Mutating a nanobody against a YcfA family protein

The target was a small protein of the YcfA family, and the binder was a nanobody, a single antibody domain of 113 residues. The binding site combined helical surface from near both ends of the target chain with neighboring loops. All structures and rankings were computed, so they describe the predicted quality of an interface and were not tested by experiment.

Target sequence: MTKLPNLSGHELARALRRLGYEEDHRTGSHIILRQAASPHRRLTVPDHKEIAKGTLRAVIRQAGLTVEELLGLLE

Starting nanobody: QVQLQESGGGLVQPGGSLRLSCAASGTTSRGFIMGWYRQAPGKERELVASIGSRGGTAYAESVEGRFTISRDNVKNTLYLQMNSLKPEDTAMYYCRDIISESWGQGTQVTVSS

Structure prediction before any mutation:
Amino acid sequence: MTKLPNLSGHELARALRRLGYEEDHRTGSHIILRQAASPHRRLTVPDHKEIAKGTLRAVIRQAGLTVEELLGLLE
Amino acid sequence: QVQLQESGGGLVQPGGSLRLSCAASGTTSRGFIMGWYRQAPGKERELVASIGSRGGTAYAESVEGRFTISRDNVKNTLYLQMNSLKPEDTAMYYCRDIISESWGQGTQVTVSS
């Protein structure tokens, strides 16, 4: 079983940029990402120094990724 | 290393169809997030379509409704069905694995008017 990494919101957003997600705007302590390709899916990423593991897991699932794929994007 | 080999390109009349294939081989511990890109002369390479391991797709607006990306996870093969082709679809088409950042050598699609 692949362990979840310790990530900041910035690091997660950077990894998701490789899938075409770009910052659309911010609201409070969250970064709203929008995928440039149709259908322009949106993800909400906490702008924290370390994202809670439950929240990270939820974002990975919403992005359609496995943890292994996220780790590949972080390299 | 991941190796990617495209096939299925060719010369076709406007309104025609082509099906591109990309065979992926080699080793990966991370899986594949695969996509088709294209580069027309004098332009930058652009995303055409992508598909994740869980089947989520994304398309460039210029091809939405005409092109369909699919993958066969058993064969590690990526497909692009291209219908209603237009002269502006003329380009070199490349298969890519986003995780490894590997590219294929490309297959030419030419839509002659």
């Amino acid at each position: 079983m692949t362990k979840l990494p310790n990530l900041s919101g910035h690091e997660l957003a950077r990894a998701l940029r490789r899938l075409g997600y770009e910052e659309d705007h911010r609201t409070g302590s969250h970064i709203i990402l929008r995928q440039a390709a149709s259908p322009h899916r949106r993800l909400t990423v906490p702008d924290h120094k370390e994202i809670a593991k439950g929240t990270l897991r939820a974002v990975i699932r919403q992005a359609g990724l496995t943890v292994e794929e996220l780790l590949g994007l972080l390299e | 290393q991941v190796q990617l080999q495209e096939s299925g390109g060719g010369l076709v009349q406007p309104g025609g169809s082509l099906r591109l294939s990309c065979a992926a081989s080699g080793t990966t511990s991370r899986g594949f997030i695969m996509g088709w890109y294209r580069q027309a002369p004098g332009k930058e390479r652009e995303l055409v379509a992508s598909i994740g391991s869980r089947g989520g797709t994304a398309y460039a607006e210029s091809v939405e409704g005409r092109f369909t990306i699919s993958r066969d996870n058993v064969k590690n093969t990526l497909y692009l069905q291209m219908n209603s082709l237009k002269p502006e679809d003329t380009a070199m088409y490349y298969c890519r694995d986003i995780i490894s950042e590997s590219w294929g050598q490309g297959t030419q699609v030419t839509v002659s008017s």

Residues are numbered sequentially along each chain, without an antibody numbering scheme. In the nanobody's first binding loop, CDR1, Arg30 formed salt bridges with target Glu68 and Glu75, while Ile33 lay against target Leu19, Glu69 and Leu73. CDR2 hydrogen bonded to target Ser38, Arg41 and Glu69, and CDR3 held target Arg18. Each mutant of the nanobody was made from the best design so far, the incumbent, and compared with it.

The first mutant changed serine 29 to valine, arginine 30 to aspartate, arginine 54 to asparagine and glycine 56 to leucine. It ranked far lower, and no reliable complex was predicted. Of the original residues, only Arg30 had made substantial contact. Aspartate there would face the like charges of target Glu68 and Glu75, a plausible cause, although the other mutations may have contributed.

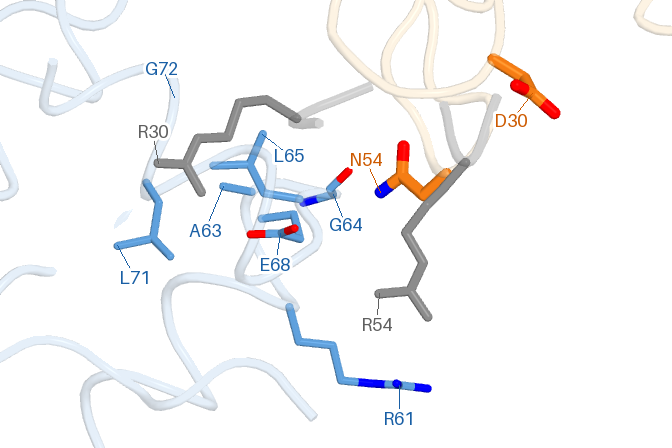
Arginine 30 to aspartate and arginine 54 to asparagine, overlaid on the earlier pose near target Gly64, Leu65 and Glu68, with old side chains gray, new ones orange and target residues blue. Dashes in these pictures mark polar contacts in a single prediction; some don't hold up in repeat predictions, and the text doesn't count them.

Changing arginine 54 to phenylalanine, threonine 57 to asparagine, isoleucine 99 to tyrosine and glutamate 101 to glutamine also gave a much lower rank. The binding position became uncertain. Glutamine could not preserve the salt bridge to target Arg18, and tyrosine may have been too large where Ile99 had met target Glu69 and Gly72, but these effects could not be separated.

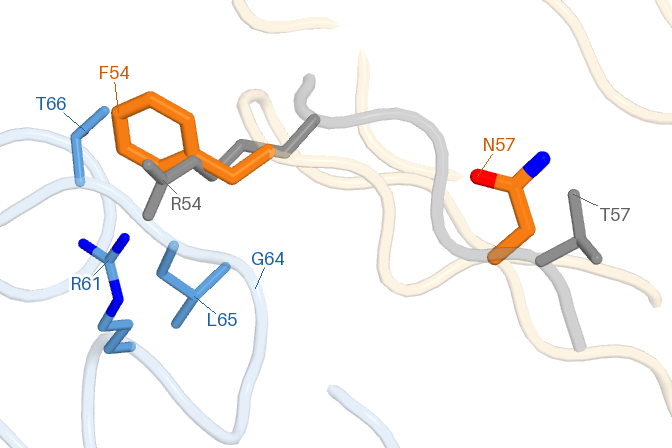
Arginine 54 to phenylalanine and threonine 57 to asparagine, with target Arg61, Gly64, Leu65 and Thr66.

The next mutant combined serine 29 to isoleucine, arginine 30 to glutamate, arginine 54 to leucine and glycine 56 to alanine. It fell far below the incumbent and had no dependable placement. Again an acid had replaced the arginine that paired with target Glu68 and Glu75, suggesting repulsion without proving it.

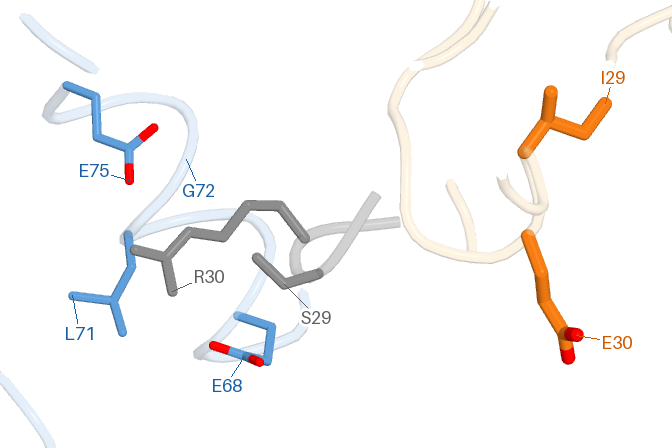
Arginine 30 to glutamate and serine 29 to isoleucine, overlaid on the earlier pose beside target Glu68, Leu71, Gly72 and Glu75.

Alanine 58 to isoleucine, made alone, ranked lower. The alanine had only grazed target Gln35, Ala37, Ser38 and Arg41, whereas isoleucine rested firmly against Gln35 and Ala37. Added packing usually helps, so the contacts did not explain the decline.

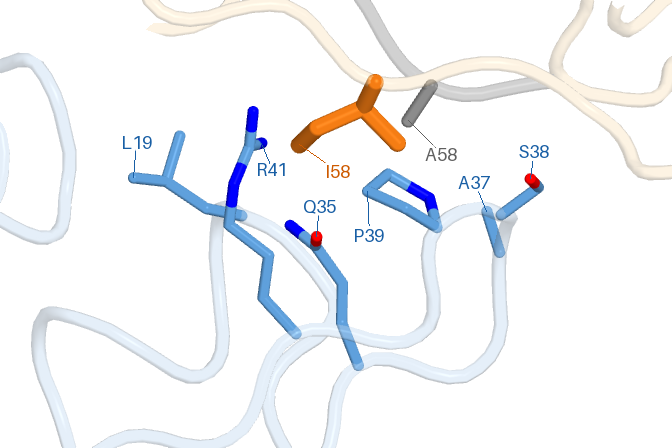
Alanine 58 to isoleucine, with target Gln35, Ala37, Ser38 and Arg41.

Arginine 54 to leucine left the rank essentially unchanged. Arginine had brushed target Gly64 and Leu65, and leucine settled against target Thr66. Elsewhere, binder Ile33 reached target Leu65, but binder Arg30 lost its packing with target Gly72, as did binder Ile98 with target Arg18 and Leu19. The gains and losses apparently balanced.

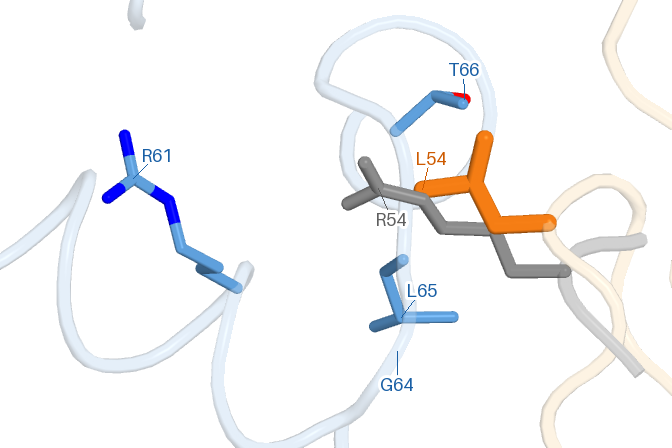
Arginine 54 to leucine, with target Arg61, Gly64, Leu65 and Thr66.

With isoleucine 99 changed to arginine, the nanobody ranked far lower and could not be placed with confidence. Ile99 had hydrogen bonded through its backbone to target Arg18 and fitted its side chain against target Glu69 and Gly72. A long, charged residue probably suited this close fit poorly, despite the nearby acid.

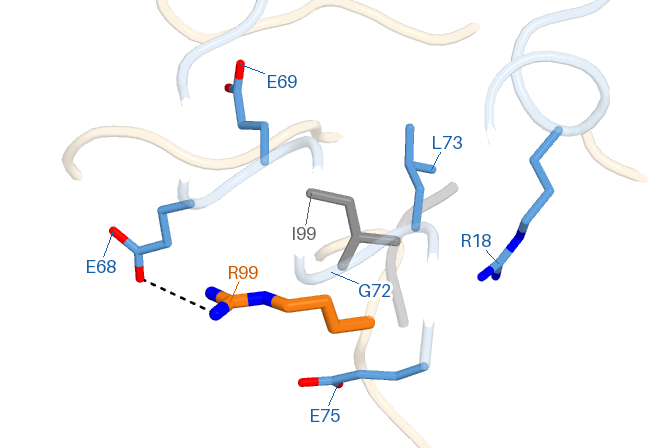
Isoleucine 99 to arginine, with target Arg18, Glu69, Gly72 and Leu73.

Isoleucine 99 to glutamate likewise ranked far lower, with no trustworthy model of the complex. Since both charges had fared badly, the likely common cause was the loss of a compact, nonpolar side chain against target Glu69 and Gly72. A glycine in a helix leaves a shallow hollow that such a group can cover.

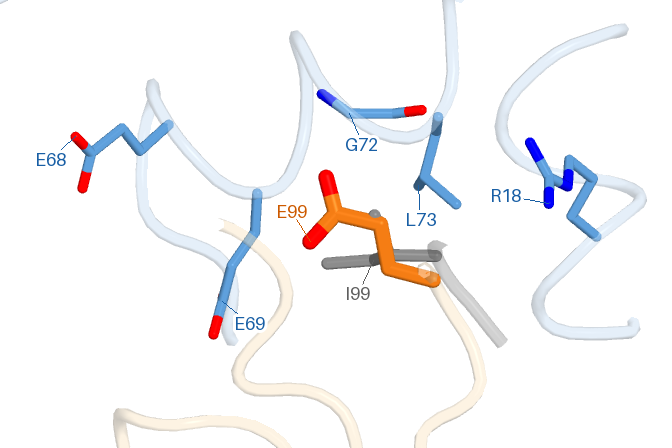
Isoleucine 99 to glutamate, with target Arg18, Glu69, Gly72 and Leu73.

Tyrosine 59 to lysine ranked about level with the incumbent. Both residues made the same hydrogen bond from their backbone to that of target Ser38. Such a bond does not involve the side chain, which probably explained the tolerance.

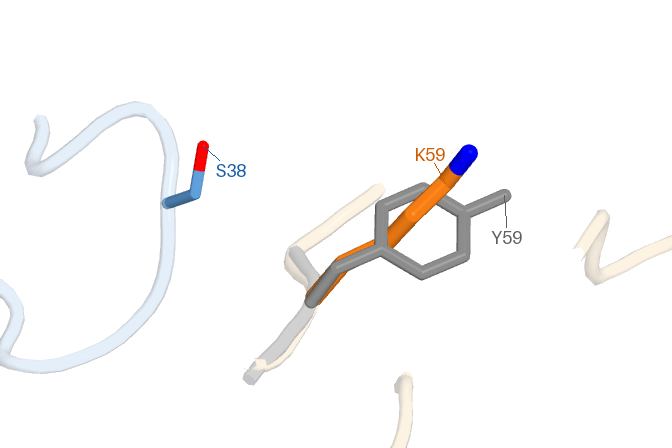
Tyrosine 59 to lysine, with target Ser38.

Another mutant carried serine 29 to glycine, arginine 30 to isoleucine, isoleucine 33 to phenylalanine and tyrosine 59 to leucine. Its rank was far lower, and its position on the target was unresolved. Isoleucine at 30 could not pair with target Glu68 or Glu75, and phenylalanine may have crowded the space that Ile33 had filled among target Leu19, Glu69 and Leu73. No single mutation could be blamed.

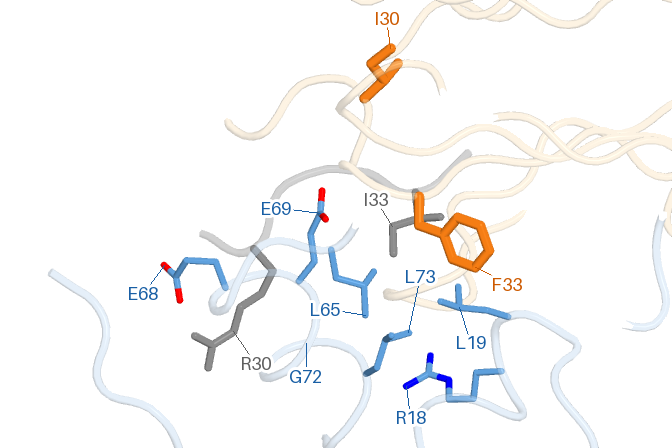
Isoleucine 33 to phenylalanine and arginine 30 to isoleucine, overlaid on the earlier pose near target Leu19, Glu68, Glu69 and Leu73.

Glycine 52 to threonine ranked higher and became the incumbent. Glycine had made no lasting contact. Threonine hydrogen bonded to the backbone of target Gly64 and packed against Gly64 and Leu65. Binder Arg54 also came to rest on target Leu65, although binder Ile98 lost its packing with target Arg18. With both a hydroxyl and a methyl group, threonine seemed well matched to a loop offering exposed backbone beside a nonpolar residue.

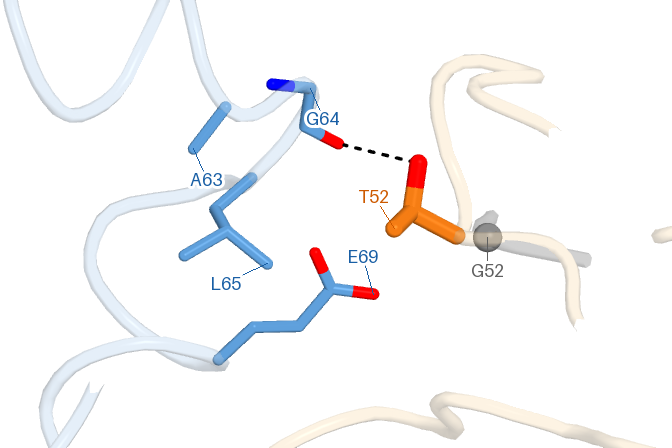
Glycine 52 to threonine, with target Ala63, Gly64, Leu65 and Glu69.

Arginine 54 to leucine, repeated with Thr52 in place, again made no appreciable difference to the rank. Either side chain lay along target Gly64, Leu65 and Thr66. Arginine had presumably been using its hydrocarbon stem, which leucine could replace.

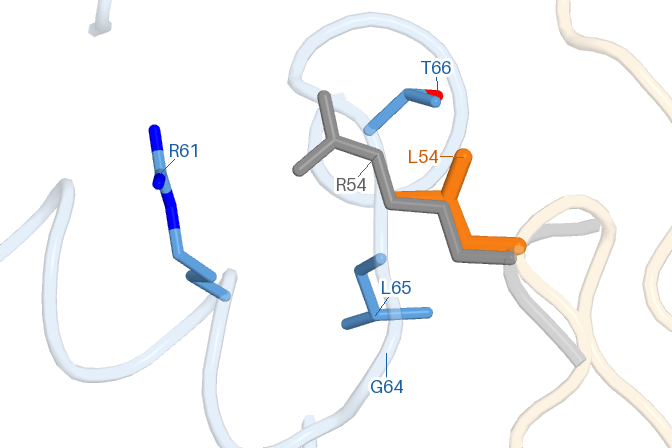
Arginine 54 to leucine in the Thr52 design, with target Gly64, Leu65 and Thr66.

A lower rank followed the mutation of glutamate 101 to isoleucine. The glutamate had formed a salt bridge with target Arg18, which isoleucine scarcely reached. Losing that charge pair was the likely cost.

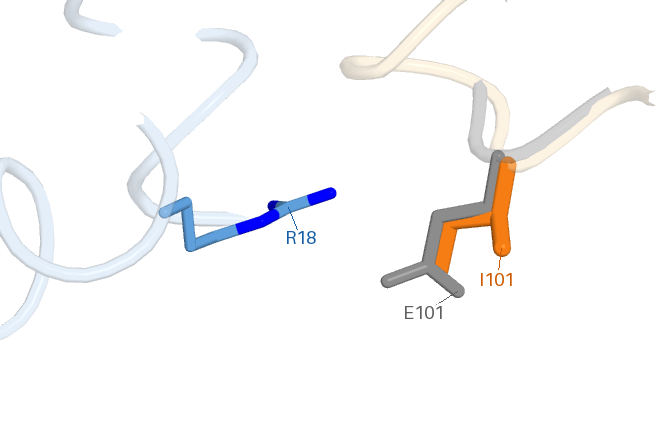
Glutamate 101 to isoleucine, with target Arg18.

Arginine 30 to histidine ranked much the same as the incumbent, which was retained. The salt bridges gave way to hydrogen bonds with the backbone of target Glu68 and with target Glu75, and the ring lay against target Leu71, Gly72 and Glu75. A full positive charge thus appeared dispensable if the side chain could still donate hydrogen bonds and cover this surface.

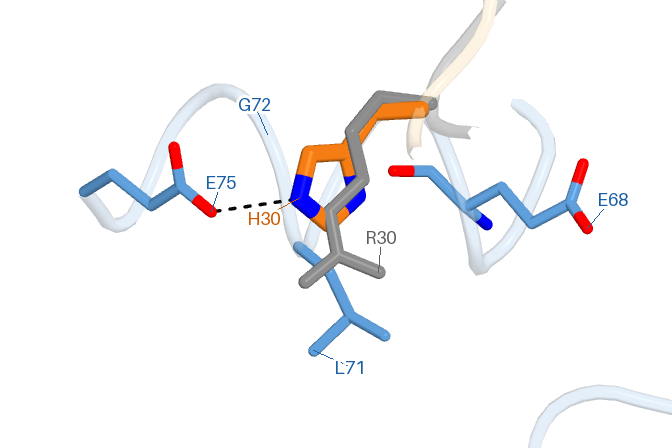
Arginine 30 to histidine, with target Glu68, Leu71, Gly72 and Glu75.

The following mutant brought together arginine 30 to histidine, arginine 54 to leucine, glycine 56 to alanine and alanine 58 to isoleucine. It ranked higher, and all four mutations passed into the new incumbent. His30 and Leu54 made the contacts they had made singly alongside Thr52. Ala56 lightly touched target Arg41, Ala63 and Gly64, where glycine had had no steady partner, and Ile58 packed against target Gln35, Ala37 and now Ser38.

The gain could not be assigned to one mutation. Alone, His30 and Leu54 had been neutral and Ile58 had lowered the rank of the starting design, while Ala56 had not been isolated. The value of a side chain may therefore have depended on its neighbors.

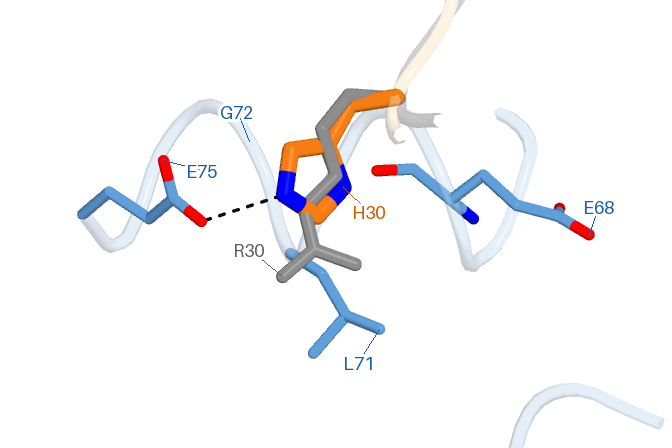
Arginine 30 to histidine in the combined mutant, with target Glu68, Leu71, Gly72 and Glu75.

Threonine 57 to alanine raised the rank, and this mutant took over as incumbent. The backbone hydrogen bond to target Arg41 was present before and after, so the contacts offered no explanation. They suggested only that the threonine side chain had not been needed.

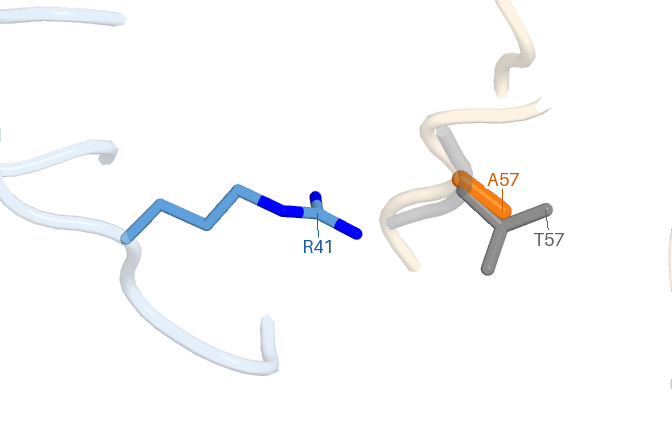
Threonine 57 to alanine, with target Arg41.

When isoleucine 58 was changed to asparagine, the mutant ranked lower. Asparagine gained a hydrogen bond to target Gln35 but gave up the packing against target Gln35, Ala37 and Ser38. In this background, nonpolar coverage seemed to be worth more than a polar bond that water could also supply.

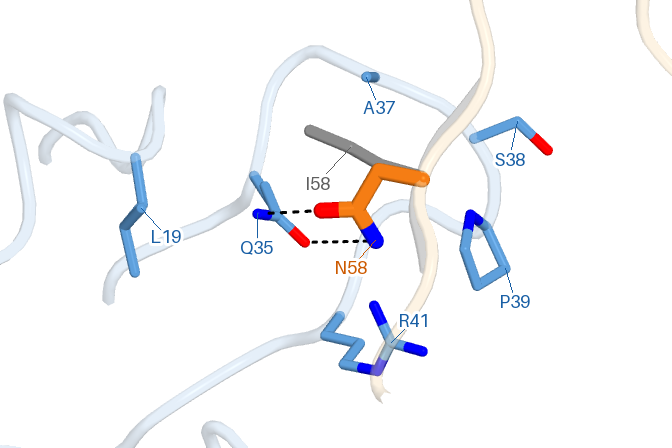
Isoleucine 58 to asparagine, with target Gln35, Ala37 and Ser38.

Leucine 54 to isoleucine hardly moved the rank, and leucine was kept. Isoleucine stayed against target Gly64 but no longer packed on target Leu65 or Thr66, while binder Ala56 moved closer to Gly64. Position 54 appeared fairly forgiving of shape.

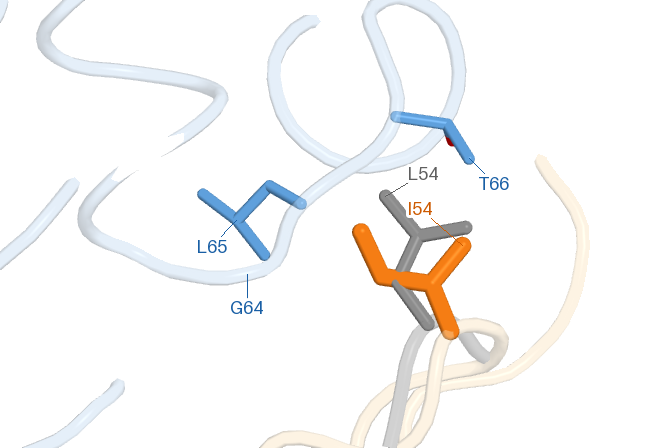
Leucine 54 to isoleucine, with target Gly64, Leu65 and Thr66.

Together, leucine 54 to threonine, alanine 57 to leucine, isoleucine 58 to alanine and isoleucine 99 to valine ranked far lower. Thr54 hydrogen bonded to the backbone of target Gly64 but left Leu65 and Thr66 uncovered, and Ala58 only skimmed the target around Gln35. Leu57 and Val99 kept their backbone bonds, though Val99 traded packing with target Glu69 for Leu73. Binder Ile33 gained contact with target Leu65, but binder His30 lost its hydrogen bonds and its packing with target Leu71. Shrinking several side chains at once may have loosened the whole interface.

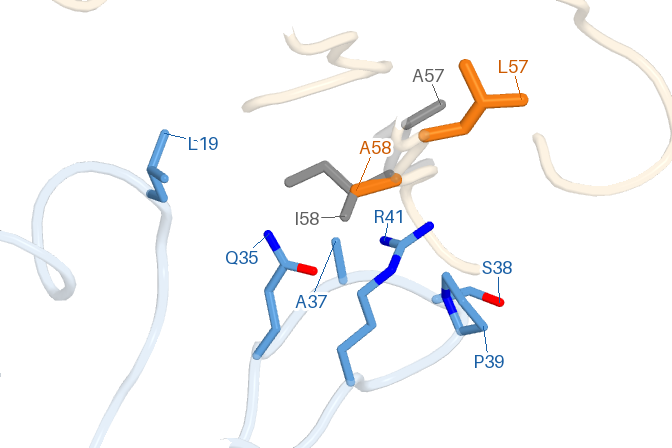
Isoleucine 58 to alanine and alanine 57 to leucine, with target Gln35, Ala37, Ser38 and Arg41.

Tyrosine 59 to arginine ranked on a par with the incumbent and was not adopted. As with lysine, the backbone bond to target Ser38 survived, although binder Glu64 no longer packed against that serine.

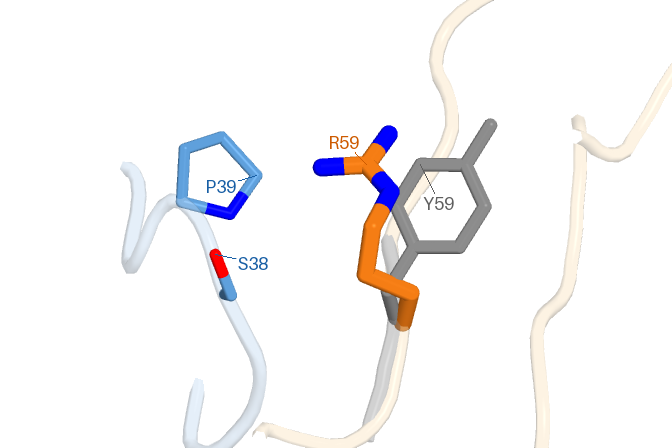
Tyrosine 59 to arginine, with target Ser38 and Pro39.

The best design overall carried arginine 30 to histidine, glycine 52 to threonine, arginine 54 to leucine, glycine 56 to alanine, threonine 57 to alanine and alanine 58 to isoleucine. It ranked far higher than the starting nanobody, and its interface was predicted with confidence.

Final nanobody: QVQLQESGGGLVQPGGSLRLSCAASGTTSHGFIMGWYRQAPGKERELVASITSLGAAIYAESVEGRFTISRDNVKNTLYLQMNSLKPEDTAMYYCRDIISESWGQGTQVTVSS

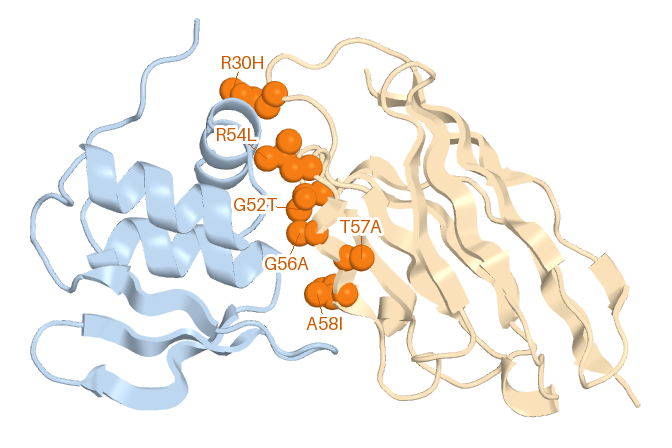
The whole final complex, with the target pale blue, the nanobody pale orange and the side chains that differ from the start as orange spheres.

Against the target's helices, the predictions favored isoleucine at binder position 99, glutamate at 101 to pair with target Arg18, and a hydrogen bond donor such as histidine or arginine at 30, facing target Glu68 and Glu75. Binder Ile33 and Ile98 supplied nonpolar contact with target Leu19. Binder Ser53, Glu61 and Glu64 hydrogen bonded to target Glu69, His40 and Ser38, respectively, but were never varied.

Along the target's loops, the predictions favored threonine at binder position 52, beside target Gly64 and Leu65, and alanine over threonine at 57. Isoleucine was preferred to asparagine at 58 once the surrounding mutations, including Ala56, were present. Position 54 accepted arginine, leucine or isoleucine, and position 59, which bonded through its backbone, accepted tyrosine, lysine or arginine.

The clearest things to avoid were a charged residue at binder position 99 and the loss of the acid at 101. An acid or isoleucine at 30, a larger residue at 33 and the simultaneous trimming of 54, 58 and 99 were also disfavored, though that evidence came only from mutants with several changes.